The target is a MarR family winged helix-turn-helix transcriptional regulator from an unclassified Bartonella.

Target sequence: MPDRQGLLKKLQTTSRFLRTALAQELQKEGLYPGQDNVLLALSLKGELTLGQLAHELDVRPPTITKTILRLANQGFVEKNTSTEDQRQSFVSLTSKGLNIVNRLQTHLNAIEKTALNDVSNDEITILTELLQRIERNLA

Starting nanobody, numbered sequentially along the chain: QVQLQESGGGLVQAGGSLRLSCAASGNISGIRVYGWYRQAPGKEREFVAGIDSRGTNYADSVKGRFTISRDNAKNTVYLQMNSLKPEDTAVYYCAAYRPGRPGAYWGQGTQVTVSS

Here is the predicted structure of the unmutated complex.
């Protein structure tokens, strides 16, 4: 039975459903949660250092290091040391990484279409504004 | 700065073939990954094929019909497109992925039109 106390509880439940749907699609591609965020960041931003990735994704350095090692072993990214500064390492997408990002975006679009079935453009606009306001109130 | 110039687009009958070229010039020595993307009217730009030192990769929709290749001596990347379908109609863009910087270098695009 839905409980009227709980818009915020509904948001938590909705977020969990979205994460579960995404995890199922990632599993079809042999990806783990978190790997998608790295791949999408590299696609959007280009080459990034480990520090830039950690900052961009708001994760701790050991977490990003482990994620990059797994992605590199899978062939989706490569790690290259700067020729100008041997202490800097850059992470970039391989051609296999470009392909998997394309497949991820297809999955994300499909999830969005399913989740927003029978939701009008006006309702999406209002919901987005309300979510942004809630985020600002909690900051 | 890197300049990418696509060529080889045009009108072709379904089942036909085209070969696209992407000539790269400028400061290209650090570029490791090249790709082809396409954008049909009313659709988002989508990945078609990529090439790097480890090999090639293709979107599922073109695998087996398209072949990406690279001639390092000419600094040129090719896309051989066989068994063309009307669904392949799009502007095709060459991309080069920037070392140490966000984003990619893009060409101006070349139109490919496949008639039934």
């Amino acid at each position: 039975m839905p409980d009227r106390q709980g818009l915020l509880k509904k948001l938590q439940t909705t977020s969990r459903f979205l994460r579960t749907a995404l995890a199922q699609e990632l599993q079809k591609e042999g990806l783990y949660p978190g790997q998608d965020n790295v791949l999408l960041a590299l696609s959007l931003k280009g080459e990034l250092t480990l520090g830039q990735l950690a900052h961009e994704l708001d994760v701790r350095p050991p977490t990003i290091t482990k994620t990059i090692l797994r992605l590199a072993n899978q062939g989706f990214v490569e790690k290259n040391t700067s020729t100008e500064d041997q202490r800097q390492s850059f992470v970039s997408l391989t051609s296999k990484g470009l392909n998997i990002v394309n497949r991820l975006q297809t999955h994300l679009n499909a999830i969005e279409k399913t989740a927003l079935n029978d939701v009008s453009n006006d309702e999406i606009t209002i919901l987005t504004e309300l979510l942004q306001r809630i985020e600002r109130n909690l900051a | 700065q890197v300049q990418l110039q696509e060529s080889g687009g045009g009108l072709v009958q379904a089942g036909g073939s085209l070969r696209l070229s992407c000539a790269a010039s400028g400061n290209i020595s650090g570029i490791r990954v090249y790709g082809w993307y396409r954008q049909a009217p009313g659709k988002e730009r989508e990945f078609v094929a990529g090439i790097d030192s480890r090999g090639t990769n293709y979107a599922d929709s073109v695998k087996g019909r398209f072949t990406i290749s690279r001639d390092n001596a000419k600094n040129t990347v090719y896309l051989q497109m066989n068994s063309l379908k009307p669904e392949d109609t799009a502007v095709y863009y060459c991309a080069a992925y920037r070392p140490g910087r966000p984003g990619a270098y893009w060409g101006q695009g070349t139109q490919v039109t496949v008639s039934s």

Nothing here is measured in a lab: the structures and the effect of every mutation are computed predictions.

The first step is G50S, at a CDR2 glycine that only grazes the target's helix residue S95. For predicted binding to the target, G50S is very harmful. The variant has no reliable modelled pose, so its contacts cannot be read. Since serine is such a small addition, the position probably needs glycine's lack of bulk or its backbone freedom. The starting design remains the template.

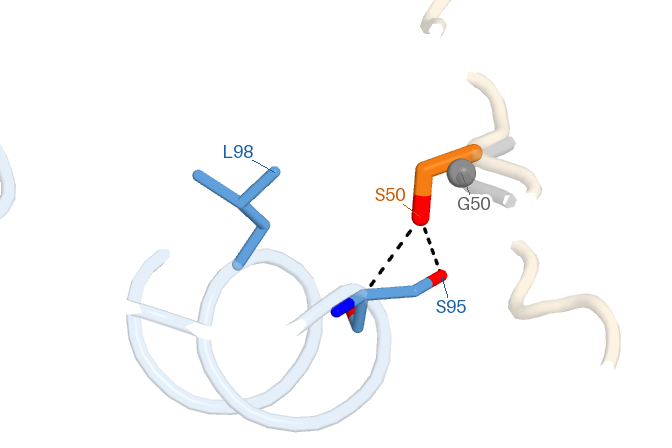
G50S near target S95 and L98, with the old side chain in gray, the new one in orange and target residues in blue. Here and below, any dashes link polar atoms that lie close in one sampled model; the discussion ignores those that don't recur across predictions.

Next, G50R comes with two CDR3 mutations, G100A and P102N. The binder's G100 hydrogen-bonds through its backbone to target E47, and P102 rests against target K45. With these three, the binder is predicted to hold the target far less firmly. No dependable pose emerges, and they are dropped. Losing G50 could be explanation enough, so little can be said about the other two.

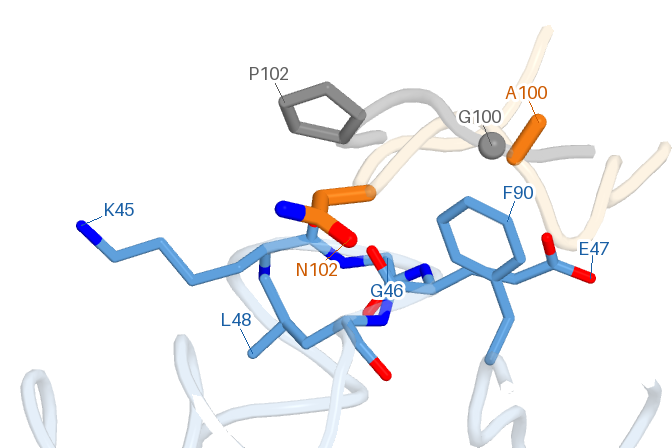
P102N and G100A laid onto the template's pose, near target K45, G46, E47 and F90.

I51N replaces a CDR2 residue that brushes target S95, while P102S removes the proline lying against target K45. After this pair, predicted affinity is about the same. N51 stays marginal, and S102 hydrogen-bonds to the backbone of K45. The binder's R54 picks up target T94 as V33 lets go of it. These exchanges may simply balance, and the template is unchanged.

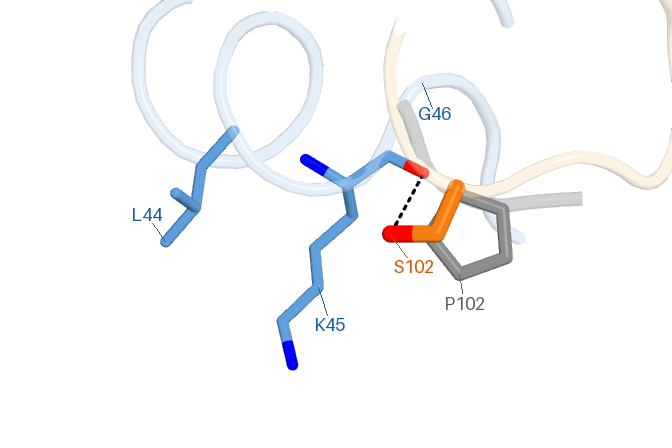
P102S beside target L44, K45 and G46.

G50S returns with P99V and G100F in CDR3, where P99 skims target E47 and G100 bonds to it through the backbone. Here the modelled consequence is that binding worsens sharply. The complex cannot be placed with confidence, and the variant is set aside. G50S causes a large loss by itself, so the valine and phenylalanine cannot be judged.

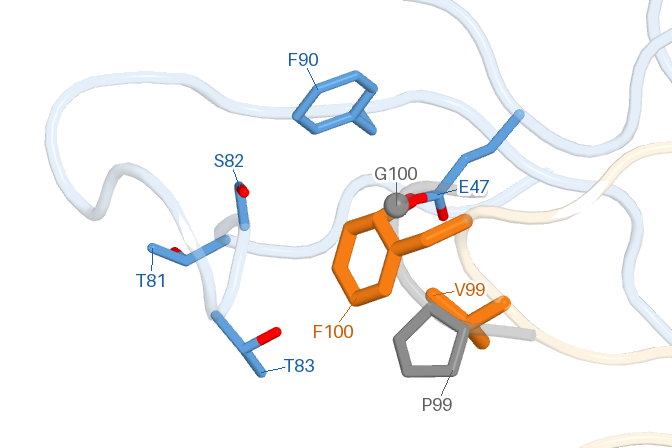
G100F and P99V near target E47, S82, T83 and F90.

R32Y and P102Y put tyrosines in place of the CDR1 arginine that leans on target N80 and the proline next to target K45. With both present, affinity is expected to decrease greatly. There is no trustworthy pose to inspect. Either ring might crowd its surroundings, but the two effects cannot be separated, and neither mutation is kept.

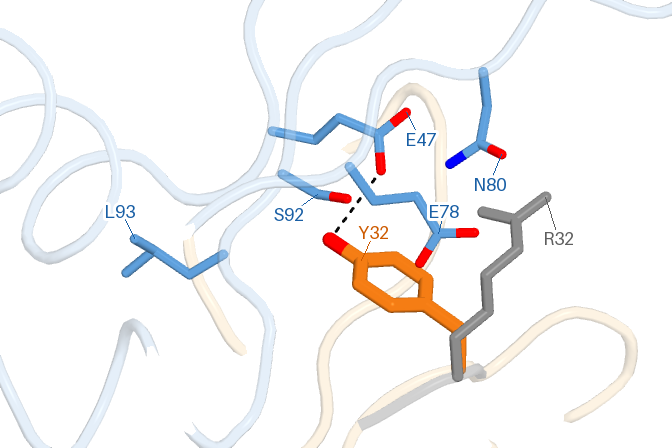
R32Y among target E47, E78, N80, S92 and L93.

P99R alone changes the CDR3 proline that makes only glancing contact with target E47. For predicted binding, this mutation is beneficial. R99 packs against E47, and a long, positive side chain plausibly suits that acidic loop residue. Elsewhere, the binder's R32 settles on target S92 and hydrogen-bonds to the L93 backbone, and framework E44 hydrogen-bonds to target N109, although V33 loses target T94. Part of the gain may come from this resettling. P99R joins the template.

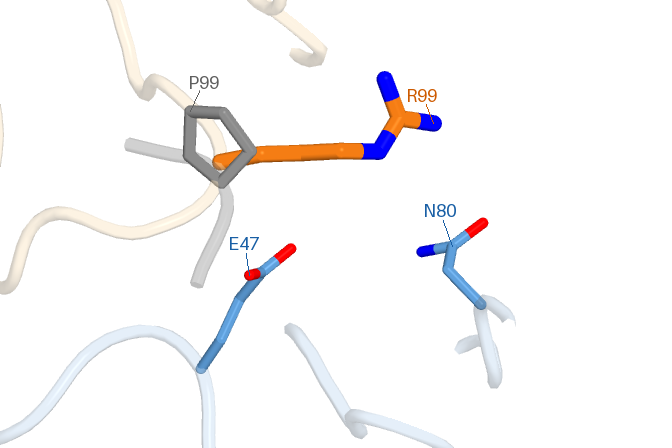
P99R near target E47 and N80.

R54S and N57S shorten two CDR2 side chains. In the template, R54 lies against target T94, while N57 packs on target S95 and K96 and hydrogen-bonds to N99. With the two serines, the binder is predicted to hold the target about as firmly. S54 makes no lasting contact, and S57 gives up K96 but keeps S95 and the bond to N99. The binder's E44 also loses target N109. The lost contacts seem dispensable, but the template stays as it is.

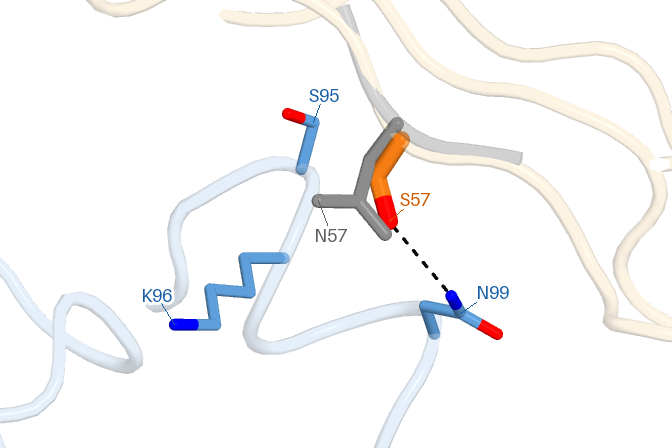
N57S beside target S95, K96 and N99.

D52S, Y58I and A59G also fall in CDR2. D52 hydrogen-bonds to target S95, including its backbone; the backbone of Y58 bonds to target N99; and A59 just reaches N99. After these mutations, predicted affinity is lower. S52 has no stable contact, and I58 and G59 only brush N99. The missing hydrogen bonds to this helix are the likely cost, though no one mutation can be blamed. None is carried forward.

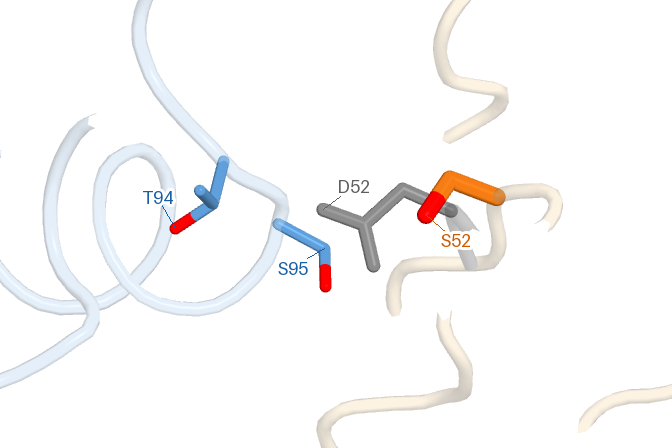
D52S near target T94 and S95.

R32F replaces the arginine that packs on target S92 and bonds to the L93 backbone, and P102R replaces the proline against target K45. The modelled consequence is that binding improves. F32 lies on target E47 and S92, while R102 hardly meets K45. The binder's Y97 gains a hydrogen bond to the target's S43 backbone, D52 gains packing on T94, and R54 moves from T94 to E78, though G100 loses its bond to E47. The ring's packing is an appealing explanation, but neither mutation is tested alone. Both enter the template.

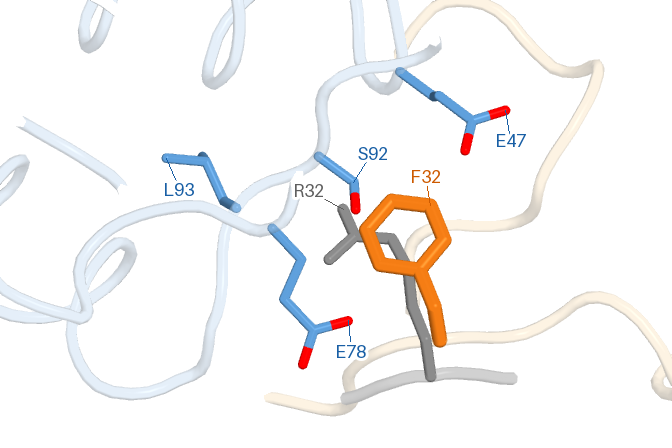
R32F among target E47, E78, S92 and L93.

F32W enlarges the ring resting on target E47 and S92, and N57G strips away the side chain that meets target S95, K96 and N99. With this pair, affinity is expected to fall steeply. No convincing pose is found, and the template stands. Tryptophan may be too large, or glycine may loosen CDR2 and forfeit the bond to N99 that serine preserves.

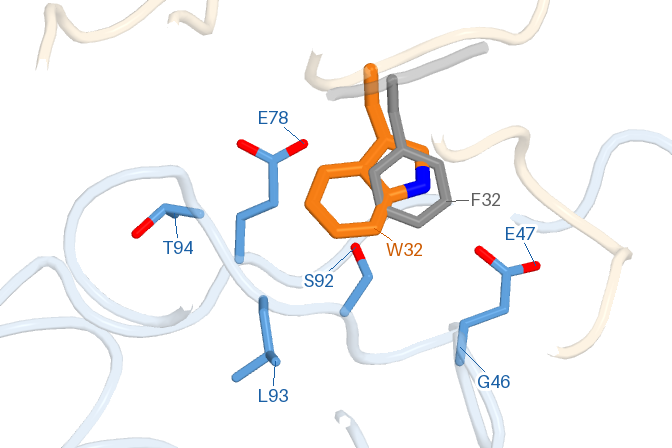
F32W near target G46, E47, S92 and L93.

Y34L and G100Y alter two residues now at the margin of the interface: Y34 in CDR1 grazes target L98, and G100 grazes target E47. For predicted binding, the pair is very harmful. L34 has no steady contact, whereas Y100 packs on target F90 and restores the backbone bond to E47. The binder's R99 gains a salt bridge to target E78 and D52 packs on S95, but R54 loses E78 and Y97 stops packing on S43. These contacts do not explain so large a loss. Both mutations are discarded.

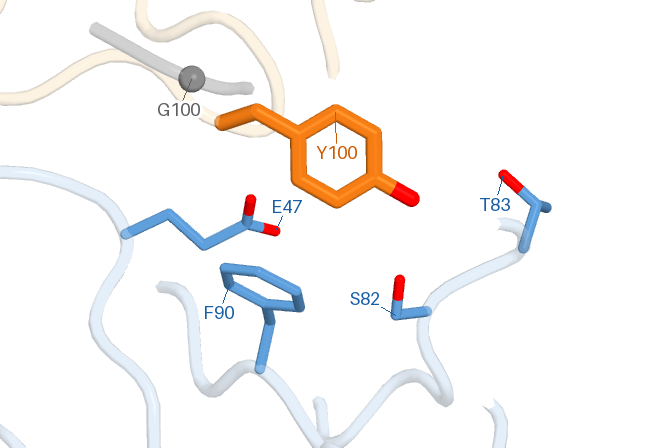
G100Y near target E47, S82, T83 and F90.

R54K swaps one positive side chain for another where the binder leans on the target's strand residue E78. With K54, the binder is predicted to hold the target about as firmly. The lysine forms a salt bridge with E78, yet it is not adopted. Together with the earlier serine, this suggests that charge pairing here is worth little, perhaps because water competes for it.

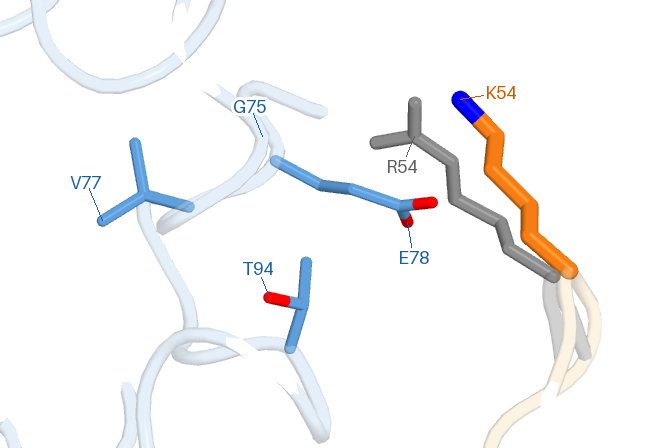
R54K near target V77, E78 and T94.

I51P changes the residue that brushes target S95, and G103Y changes a CDR3 glycine that shares a backbone-to-backbone hydrogen bond with target K45. After these mutations, predicted affinity is far lower. The pose becomes uncertain, and the template is retained. Proline could distort CDR2, or tyrosine could obstruct the close approach of the two backbones.

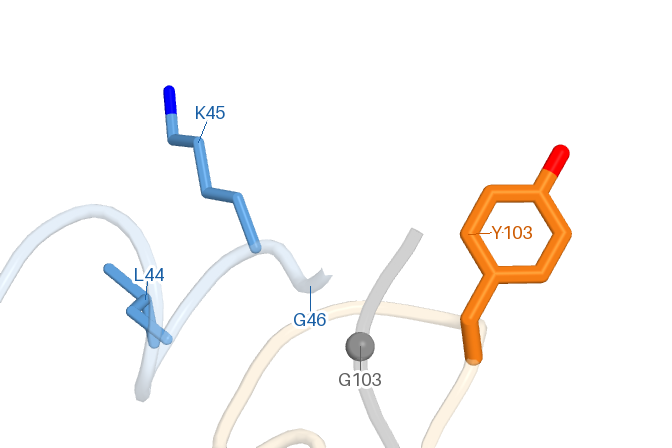
G103Y laid onto the template's pose, beside target L44, K45 and G46.

D52E lengthens the aspartate that packs on target T94 and hydrogen-bonds to the S95 backbone. In the prediction, binding worsens greatly. No reliable pose remains, so D52 stays. Because the charge is unchanged, reach is the likely issue: aspartate seems to fit the start of the target's helix, where glutamate would overshoot and serine, tried earlier with other mutations, makes no steady contact.

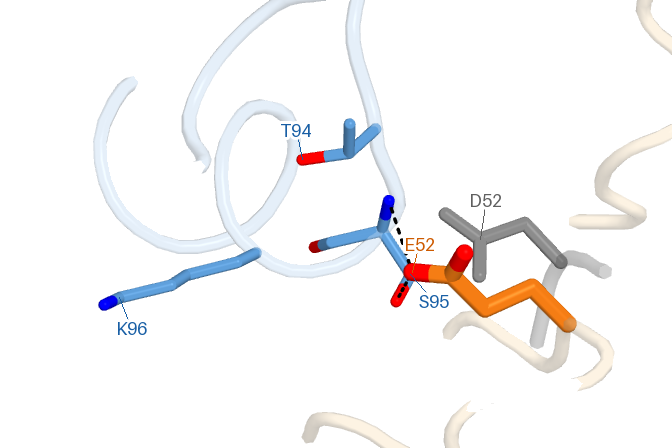
D52E near target T94, S95 and K96.

Y97Q and R102A both lie in CDR3. Y97 packs on target S43, G46 and L98 and bonds to the S43 backbone, while R102 only skirts target K45. With the two mutations, affinity is expected to decrease. Q97 touches target L42, S43, G46, L93 and L98 only lightly, and A102 packs on K45. Losing the ring and its hydroxyl from this partly hydrophobic patch is the likelier cause, though it is not isolated. The template keeps Y97 and R102.

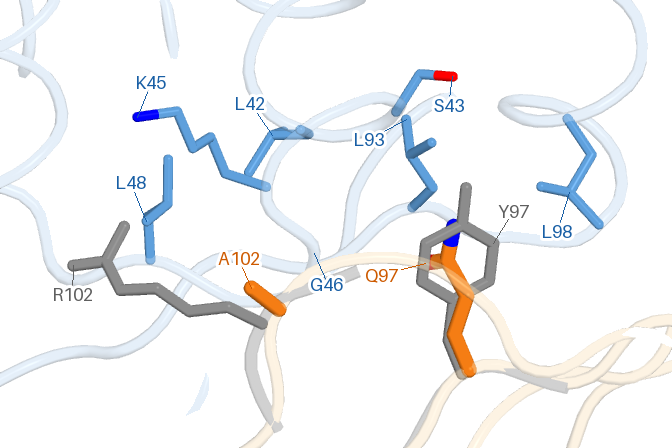
Y97Q and R102A near target L42, S43, K45, G46, L93 and L98.

I28T, R54N and N57D come together. I28 in CDR1 has no lasting target contact, R54 leans on target E78, and N57 packs on target S95, K96 and N99, hydrogen-bonding to the last. For predicted binding, the combination is beneficial. T28 stays clear of the target, N54 barely reaches E78, and D57 keeps the asparagine's contacts. No new contact explains the gain. A negative charge near K96 may help, but credit belongs to the set, and all three join the template.

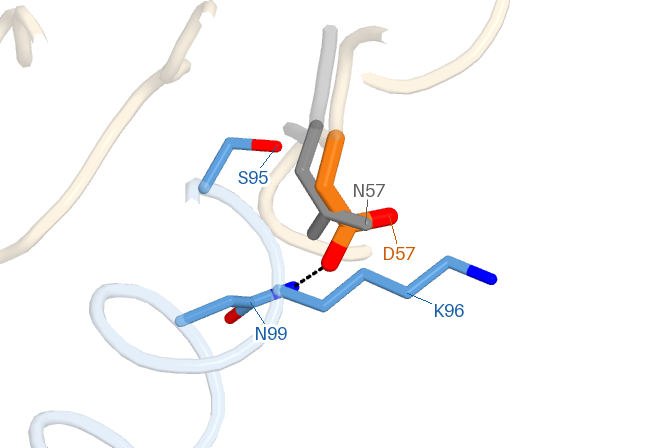
N57D beside target S95, K96 and N99.

V33R, Y97T and R99T replace the CDR1 valine packed on target S95 and L98, the tyrosine spanning target S43, G46 and L98, and the arginine now salt-bridged to target E47. With these, the binder is predicted to hold the target much less firmly. No credible pose results, and they are rejected. Placing a large charged group by L98 while removing a ring and a salt bridge offers several possible causes that cannot be told apart.

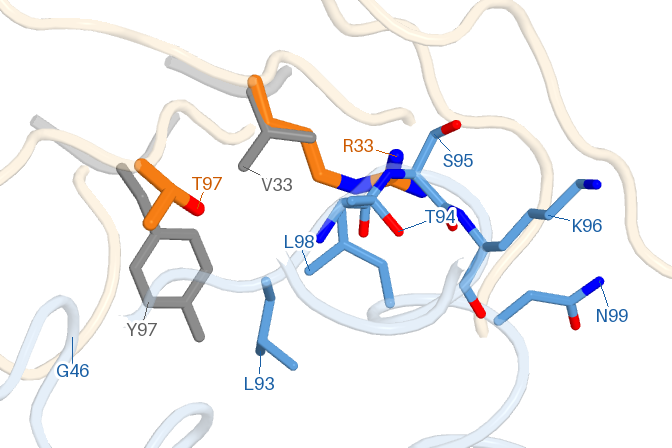
Y97T and V33R laid onto the template's pose, near target G46, L93, S95, L98 and N99.

The best design overall carries I28T, R32F, R54N, N57D, P99R and P102R. It is predicted to bind far better than the start, with a confidently modelled interface.

Its sequence is: QVQLQESGGGLVQAGGSLRLSCAASGNTSGIFVYGWYRQAPGKEREFVAGIDSNGTDYADSVKGRFTISRDNAKNTVYLQMNSLKPEDTAVYYCAAYRRGRRGAYWGQGTQVTVSS

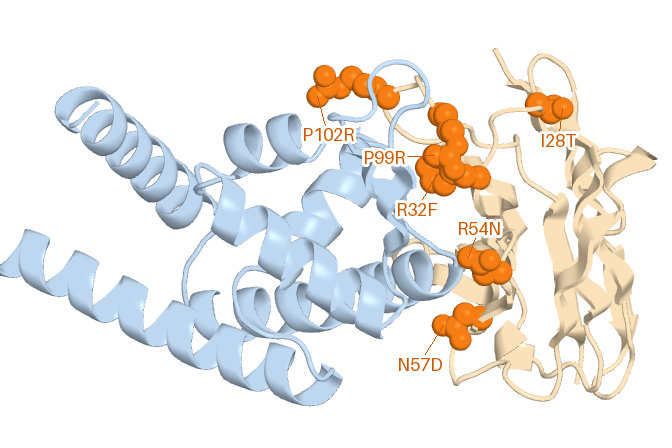
The final complex, with the target in pale blue, the binder in pale orange and side chains that differ from the start as orange spheres.

The predictions favor a binder that grips both the target's helix from S95 to R103 and the neighboring stretch from S43 to E47. On the helix, they favor a short acidic side chain at binder position 52 for target S95, and a small polar one at 57 for N99, aspartate in the best design. The binder's V33, F47 and Y97 supply hydrophobic cover for target L98. Its Y58 backbone bonds to target N99 and its D60 pairs with target R103, though framework F47 and D60 are never varied.

Across the other stretch, the favored binder has arginine at 99 for target E47, phenylalanine at 32 against E47 and S92, tyrosine at 97 for the S43 backbone, and glycine at 103 against the K45 backbone. Position 54 appears tolerant. R102 sits close to the like-charged target K45, and its own value is unproven.

The clearest things to avoid are replacing G50, even with serine, and lengthening D52. Predicted binding also suffers in every variant with tyrosine or tryptophan at 32, a replacement for G100 or G103, or a smaller residue at 97, but these warnings are less certain because each comes with other mutations.